The starting design is a 63-residue minibinder against Cell death in tomato 1, a protein from Pleosporales fungi.

Starting binder: MSEREIMEAKLKKMGLDYDDVVAAIMIRGVVIVEDKKGKVMYFKEDENGKIKRIKESEVKKYL

Target: MQFTTTSAITLLAFASSAAASPLAARQDALQDWQVTDLAVSVPMGRPGSYPWGTLKANITDPNAINLGTSSDGSQMIVPAGSKGVNCEAKWYINGDSPIGRAWPCDATSNGYWFMHVYEGTNGFSSSNFDLKFTRVAEKIHLDTQYKATFEAKGHFDSRGGLGGVCSAGECNWGLLQSKKPFKITPSKV

The two are predicted to dock like this:
């Protein structure tokens, strides 16, 4: 009979209980975000053509987010599976670009998402760019706002995750089916 | 540079005039181009942006 093993288990359980309580779900490592859709449409600028480029994306955060504990003891949990839907950039193709602006996604119940477009490898084009997604997870309870901000950035180009066709004075790019979901690593800001 | 100018420069690396091209498909660095005479040409772009002509039989190894 191994009393020393039983004593060691009891000590570990007690230490684990004391150490685990204050760091529960709030300290779990973040799972990657999932870009589930990405579509880019740009005209080549023929006279009389529609002069707007568009870039539209959907993203899912599979993480549940613990925003802390309220004064009444409630845990402020934002459920897993928040979605940034219809994150859309739209820019005038003649002399403008989508870079340097925050682009909104559809409203959510527990915060919001937005997107930034950055240059890709050696510049920006409709088939070569970086996207940064920003998520604000938030709850209001007893007149107190709880929130945390996260971001993730990924690279998209026609040599990797994008494929598409240029014809009839227009290019259309999309995230390849074999690359969905396109995973990007989030971090807390 | 405009999207058209970028495409014009890319096609020039392939030895192609933008005004002669009807369609281009781009997937995993493979570029498939049809000209206005119906000729189909195949290219591969590497990580550095260098583009080389390839045979149709070579396309599937990149897809």

The binder's first strand pairs with a target strand through backbone hydrogen bonds, Ala24 to target Cys166 and Met26 to target Gly164. Binder Ile25, Met26 and Ile27 rest against target Val165, Trp173 and Leu176, respectively. Beyond this strand, binder Arg28 and Gly29 reach target Ser158, and binder residues 45 to 47 meet target Arg159. The first helix covers the area around target Met44 and Ser126.

All structures and effects here are computed, not measured. Each step is compared with the reference, the best design up to that point.

## Step 1: Glu3, Glu45 and Glu47

The predicted effect of p.Glu3Leu, p.Glu45Ala and p.Glu47Thr on binding is strongly negative. In the reference, Glu3 hydrogen-bonds to target Ser126, while Glu45 and Glu47 contact target Arg159. Leucine cannot make those side-chain bonds, and acidic partners for the arginine disappear too. The variant has no reliable placement, and the causes cannot be separated.

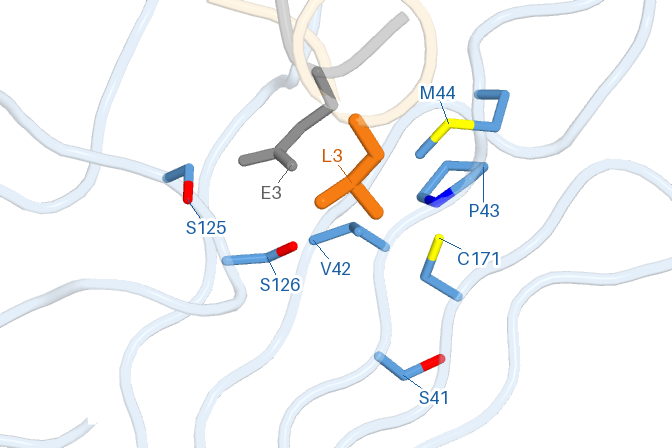
p.Glu3Leu near target Met44 and Ser126, overlaid on the reference pose, with the old side chain gray, the new one orange and target residues blue. Dashes in these pictures mark polar contacts in a single prediction; a bond that most other predictions lack is treated as absent in the text.

## Step 2: Gly29

What p.Gly29Ile is predicted to do to binding is weaken it greatly. Gly29 makes a backbone hydrogen bond with target Ser158, whereas isoleucine only grazes target Arg159. Binder Glu47 also loses its bond to that arginine. The loop may need glycine's small size or backbone freedom.

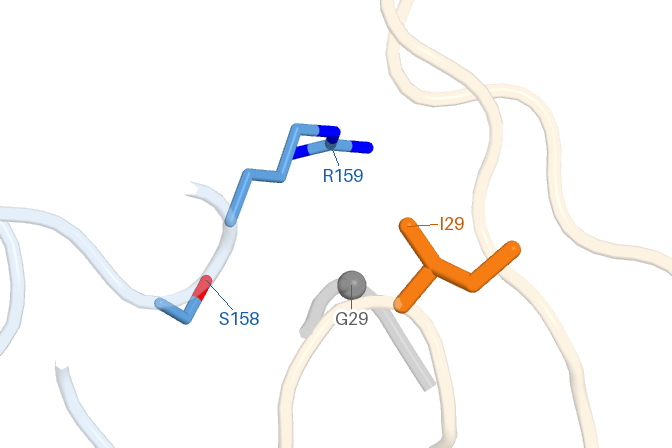
p.Gly29Ile beside target Ser158 and Arg159.

## Step 3: Glu3, Arg28 and Glu47

My guess from the modelling is that p.Glu3Lys, p.Arg28Asp and p.Glu47Tyr weaken binding sharply. The complex becomes too uncertain to read. Charge reverses both at position 3, which bonded to target Ser126, and at position 28, which bonded to target Ser178, so no single change can be blamed.

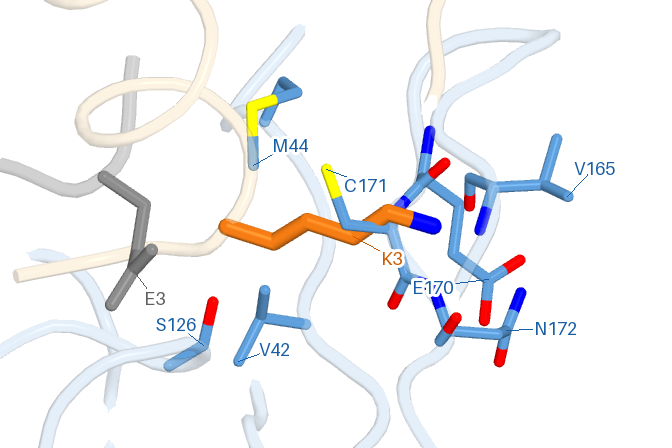
p.Glu3Lys overlaid on the reference pose, near target Val42, Met44 and Ser126.

## Step 4: Tyr18, Val22 and Ala23

If the binder undergoes p.Tyr18Ala, p.Val22Leu and p.Ala23Asn, its complex is expected to form much less readily. The original residues only skim the target, Tyr18 at Met44 and the others around Cys166 and Ser167. Yet no dependable binding arrangement emerges, which such light contacts do not explain.

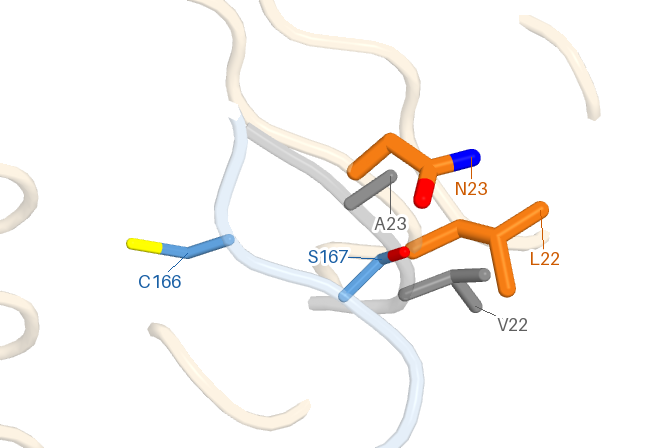
p.Ala23Asn and p.Val22Leu beside target Cys166 and Ser167.

## Step 5: Glu3, Arg28 and Glu47

For p.Glu3Leu, p.Arg28Val and p.Glu47Tyr, the prediction is a large impairment. The binder again lacks a trustworthy position. Leucine and valine cannot supply the side-chain hydrogen bonds to target Ser126 and Ser178, a plausible cost, though the tyrosine could also contribute.

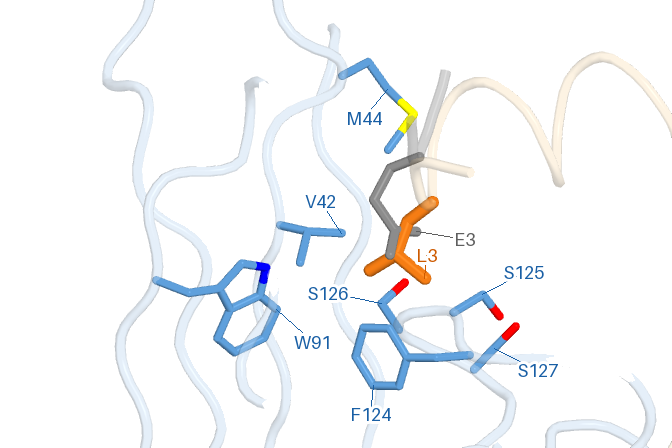
p.Glu3Leu overlaid on the reference pose, near target Met44, Ser125 and Ser126.

## Step 6: Ala23

As a result of p.Ala23Ser, predicted affinity decreases. Alanine lightly touches target Cys166 and Ser167, while serine sits more firmly against Ser167. Closer contact is not always a gain: the hydroxyl may give up water without finding a hydrogen-bond partner.

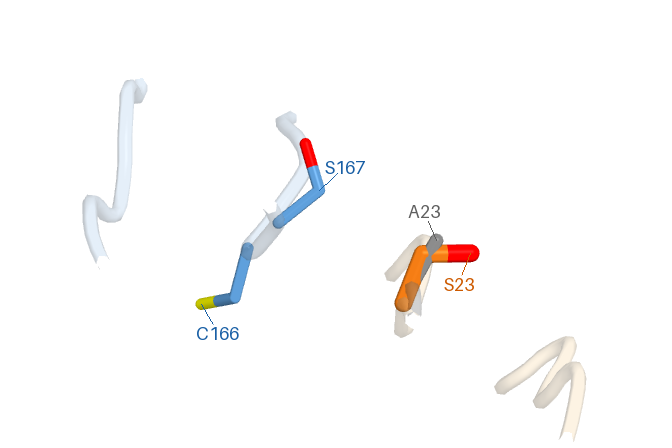
p.Ala23Ser beside target Cys166 and Ser167.

## Step 7: Met26

The predicted effect of p.Met26Phe on binding is positive. Phenylalanine keeps the backbone bond to target Gly164 and the contact with target Trp173. A rigid, nonpolar ring probably fits against tryptophan better than flexible methionine does. The gain comes despite binder Met7 loosening from target Cys166 and binder Arg28 losing its backbone bond to target Ser158. This variant becomes the reference.

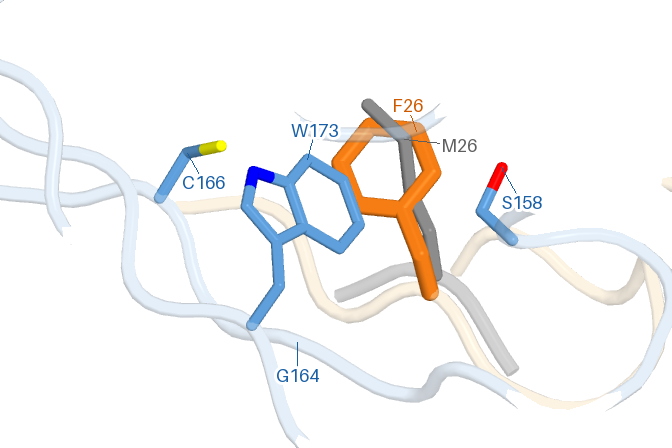
p.Met26Phe among target Gly164, Cys166 and Trp173.

## Step 8: Arg4

What p.Arg4Leu does to predicted binding is leave it about as is. Leucine keeps the contact with target Met44 and adds target Arg46, which also forms a salt bridge with binder Asp19. Meanwhile, binder Met7 settles against Met44 and Glu3 leaves it. These shifts appear to balance, and Arg4 stays.

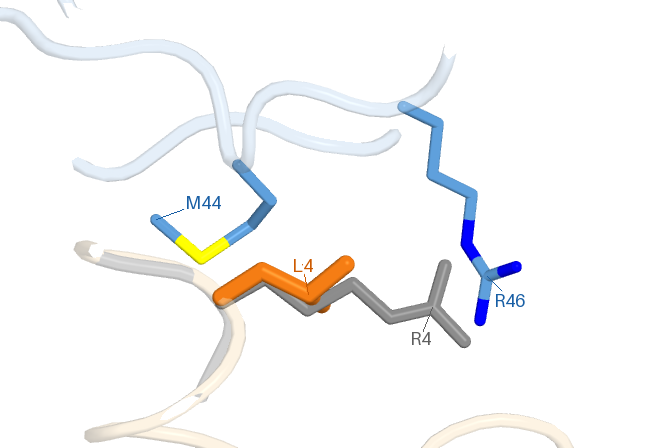
p.Arg4Leu beside target Met44 and Arg46.

## Step 9: Phe26

My guess, on the computed evidence, is that p.Phe26Arg weakens binding severely. A charged side chain replaces the ring lying against target Trp173, and no convincing complex results. Burying that charge beside the paired strands is probably costly.

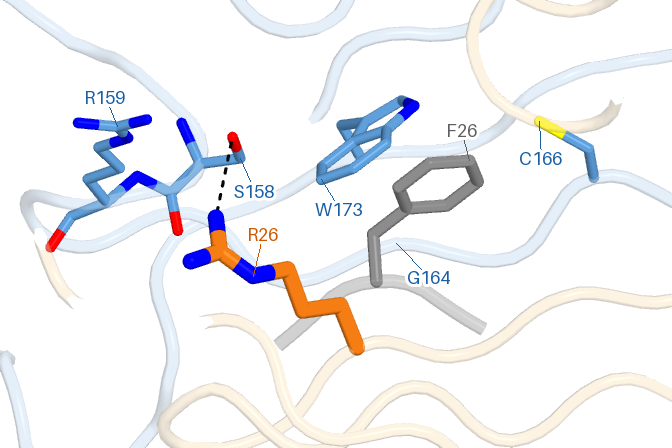
p.Phe26Arg near target Arg159, Gly164 and Trp173.

## Step 10: Met7, Tyr18 and Ala23

With p.Met7Trp, p.Tyr18Trp and p.Ala23Ile, the complex is expected to form far less readily. Both tryptophans press on target Met44, previously only brushed by these positions, and Trp7 also meets target Cys166. Ile23 stays peripheral. The added contacts do not explain the loss, though three larger side chains may crowd the binder.

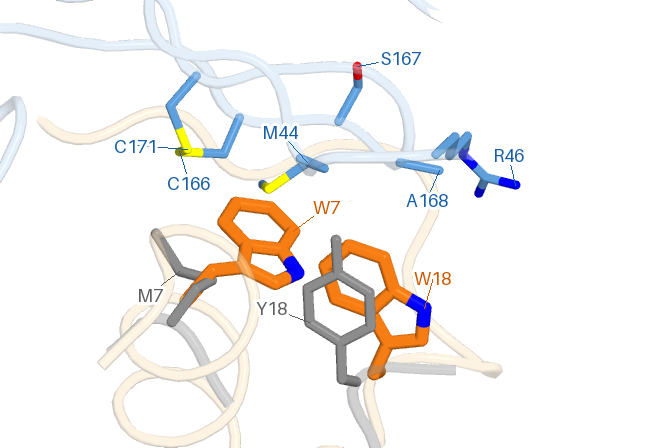
p.Met7Trp and p.Tyr18Trp near target Met44 and Cys166.

## Step 11: Val22, Arg28 and Asp35

For p.Val22Lys, p.Arg28Gln and p.Asp35Thr, the prediction is an improvement. Arg28 hydrogen-bonds to target Ser178 but sits near the positive target Lys179. Neutral glutamine gives up that bond and rests on target Leu176. Position 22 keeps its faint contacts, and position 35 has no lasting ones. Relief of charge repulsion is a reasonable inference, although no variant isolates it. All three changes enter the reference.

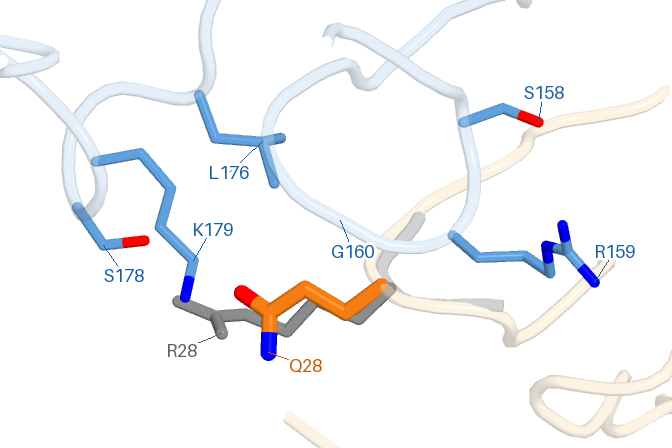
p.Arg28Gln near target Leu176, Ser178 and Lys179.

## Step 12: Phe26

As a result of p.Phe26Ser, predicted affinity falls steeply. In the current reference, Phe26 contacts both target Cys166 and Trp173. Serine keeps Trp173 and the backbone bond to target Gly164 but loses Cys166, which binder Met7 picks up. A small polar side chain probably leaves this hydrophobic site underfilled.

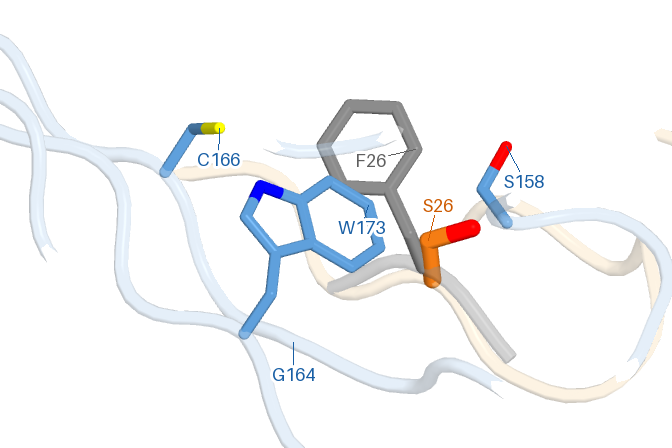
p.Phe26Ser among target Gly164, Cys166 and Trp173.

## Step 13: Met7, Tyr18 and Phe26

The computed effect of p.Met7Leu, p.Tyr18Ile and p.Phe26Val on binding is strongly negative. Leu7 lies closer against target Met44 and Cys166, Ile18 loses touch with the target, and Val26 no longer reaches Cys166. Binder Glu3 also trades target Ser125 for Cys171. Underfilling at position 26 would fit, but the other changes may share responsibility.

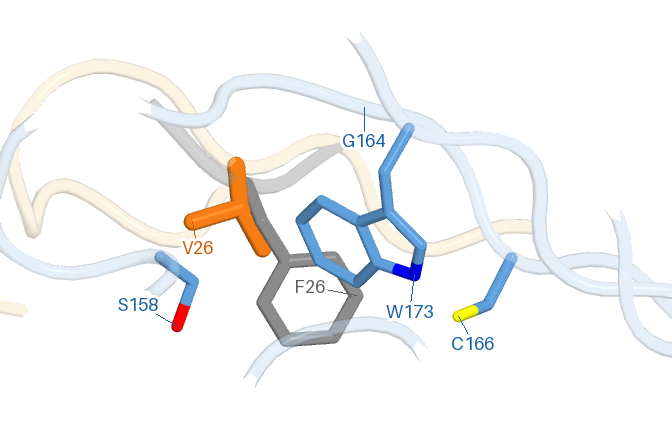
p.Phe26Val among target Gly164, Cys166 and Trp173.

## Step 14: Glu3

What p.Glu3Arg is expected to do to binding is weaken it drastically. Glutamate nestles among target Val42, Met44 and Ser125 and hydrogen-bonds to both the backbone and side chain of target Ser126. With arginine, the binder cannot be placed with confidence. This isolated change suggests that the site needs a compact hydrogen-bond acceptor.

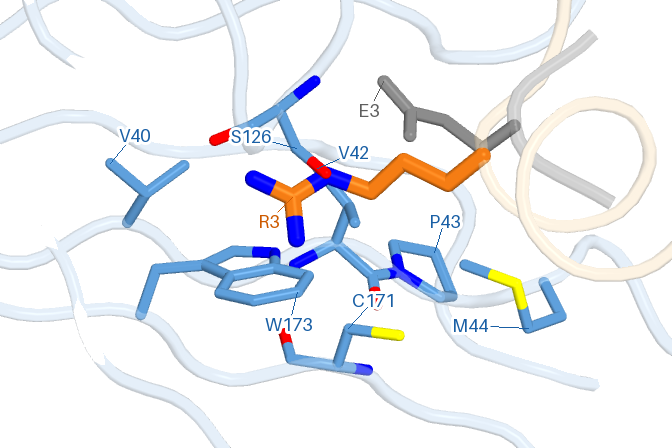
p.Glu3Arg overlaid on the reference pose, near target Val42, Met44 and Ser126.

## Step 15: Phe26, Asp46 and Glu47

My guess from the model is that p.Phe26Tyr, p.Asp46Phe and p.Glu47Asp weaken binding. Tyrosine keeps target Trp173 but exchanges target Cys166 for Ser158. Phe46 loses the backbone hydrogen bond to target Arg159, while Asp47 preserves its own. Either the added hydroxyl or the looser hold on Arg159 could account for the decline.

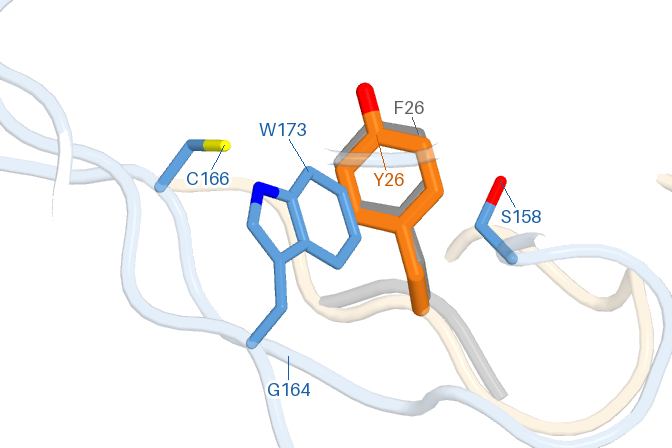
p.Phe26Tyr among target Ser158, Cys166 and Trp173.

## Step 16: Glu3, Tyr18 and Ala24

If the binder undergoes p.Glu3Met, p.Tyr18Val and p.Ala24Leu, its complex is predicted to form much less readily. Methionine stays in glutamate's site but lacks its hydrogen bonds to target Ser126, and Val18 has no stable target contact. Leu24 keeps its backbone bond and leans on target Cys166, which binder Phe26 loses. Both the missing bonds and the displaced ring are plausible causes.

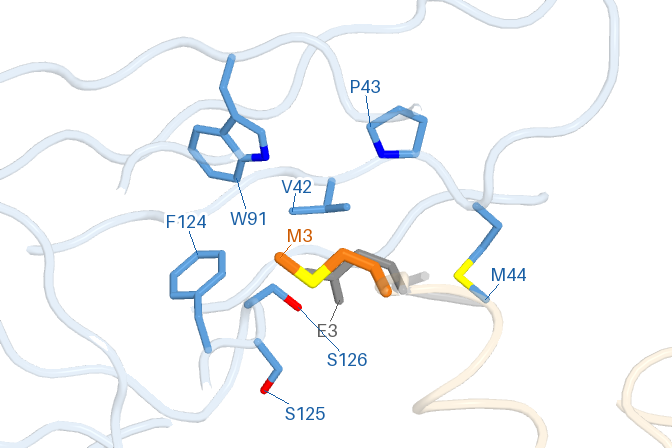
p.Glu3Met among target Val42, Phe124, Ser125 and Ser126.

## What the predictions favor

The best design carries p.Val22Lys, p.Met26Phe, p.Arg28Gln and p.Asp35Thr. Its modelled interface is confident, and its predicted binding is far better than the starting design's.

Final binder: MSEREIMEAKLKKMGLDYDDVKAAIFIQGVVIVETKKGKVMYFKEDENGKIKRIKESEVKKYL

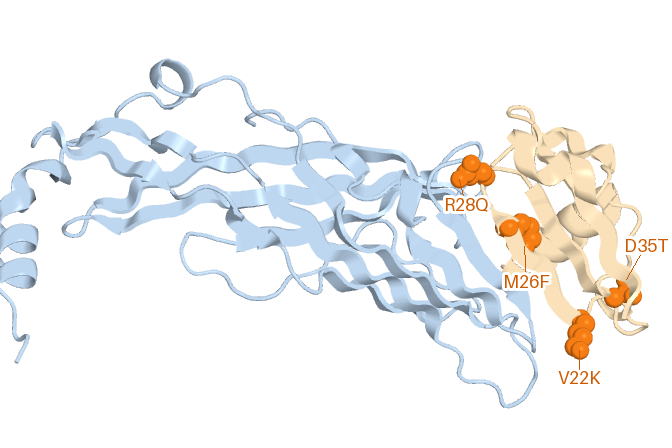
The final complex, with the target pale blue, the binder pale orange and side chains that differ from the start as orange spheres.

The predictions favor a binder strand paired with target Gly164 and Cys166, with Ile25 and Ile27 covering target Val165 and Leu176. Position 26 does best with a large, nonpolar ring against target Trp173 and Cys166, and poorly with serine or arginine. Position 3 favors glutamate bonded to target Ser126, as every variant replacing it fares much worse.

Beside target Ser158, glycine at position 29 is preferable to a bulky, branched residue. Less certainly, the models support neutral glutamine at 28 near target Lys179, small alanines at 23 and 24, and the original acidic residues at 45 to 47 facing target Arg159. Position 4 accepts arginine or leucine. Avoid adding bulk merely to gain contacts, especially at the expense of existing hydrogen bonds or the fit of Phe26.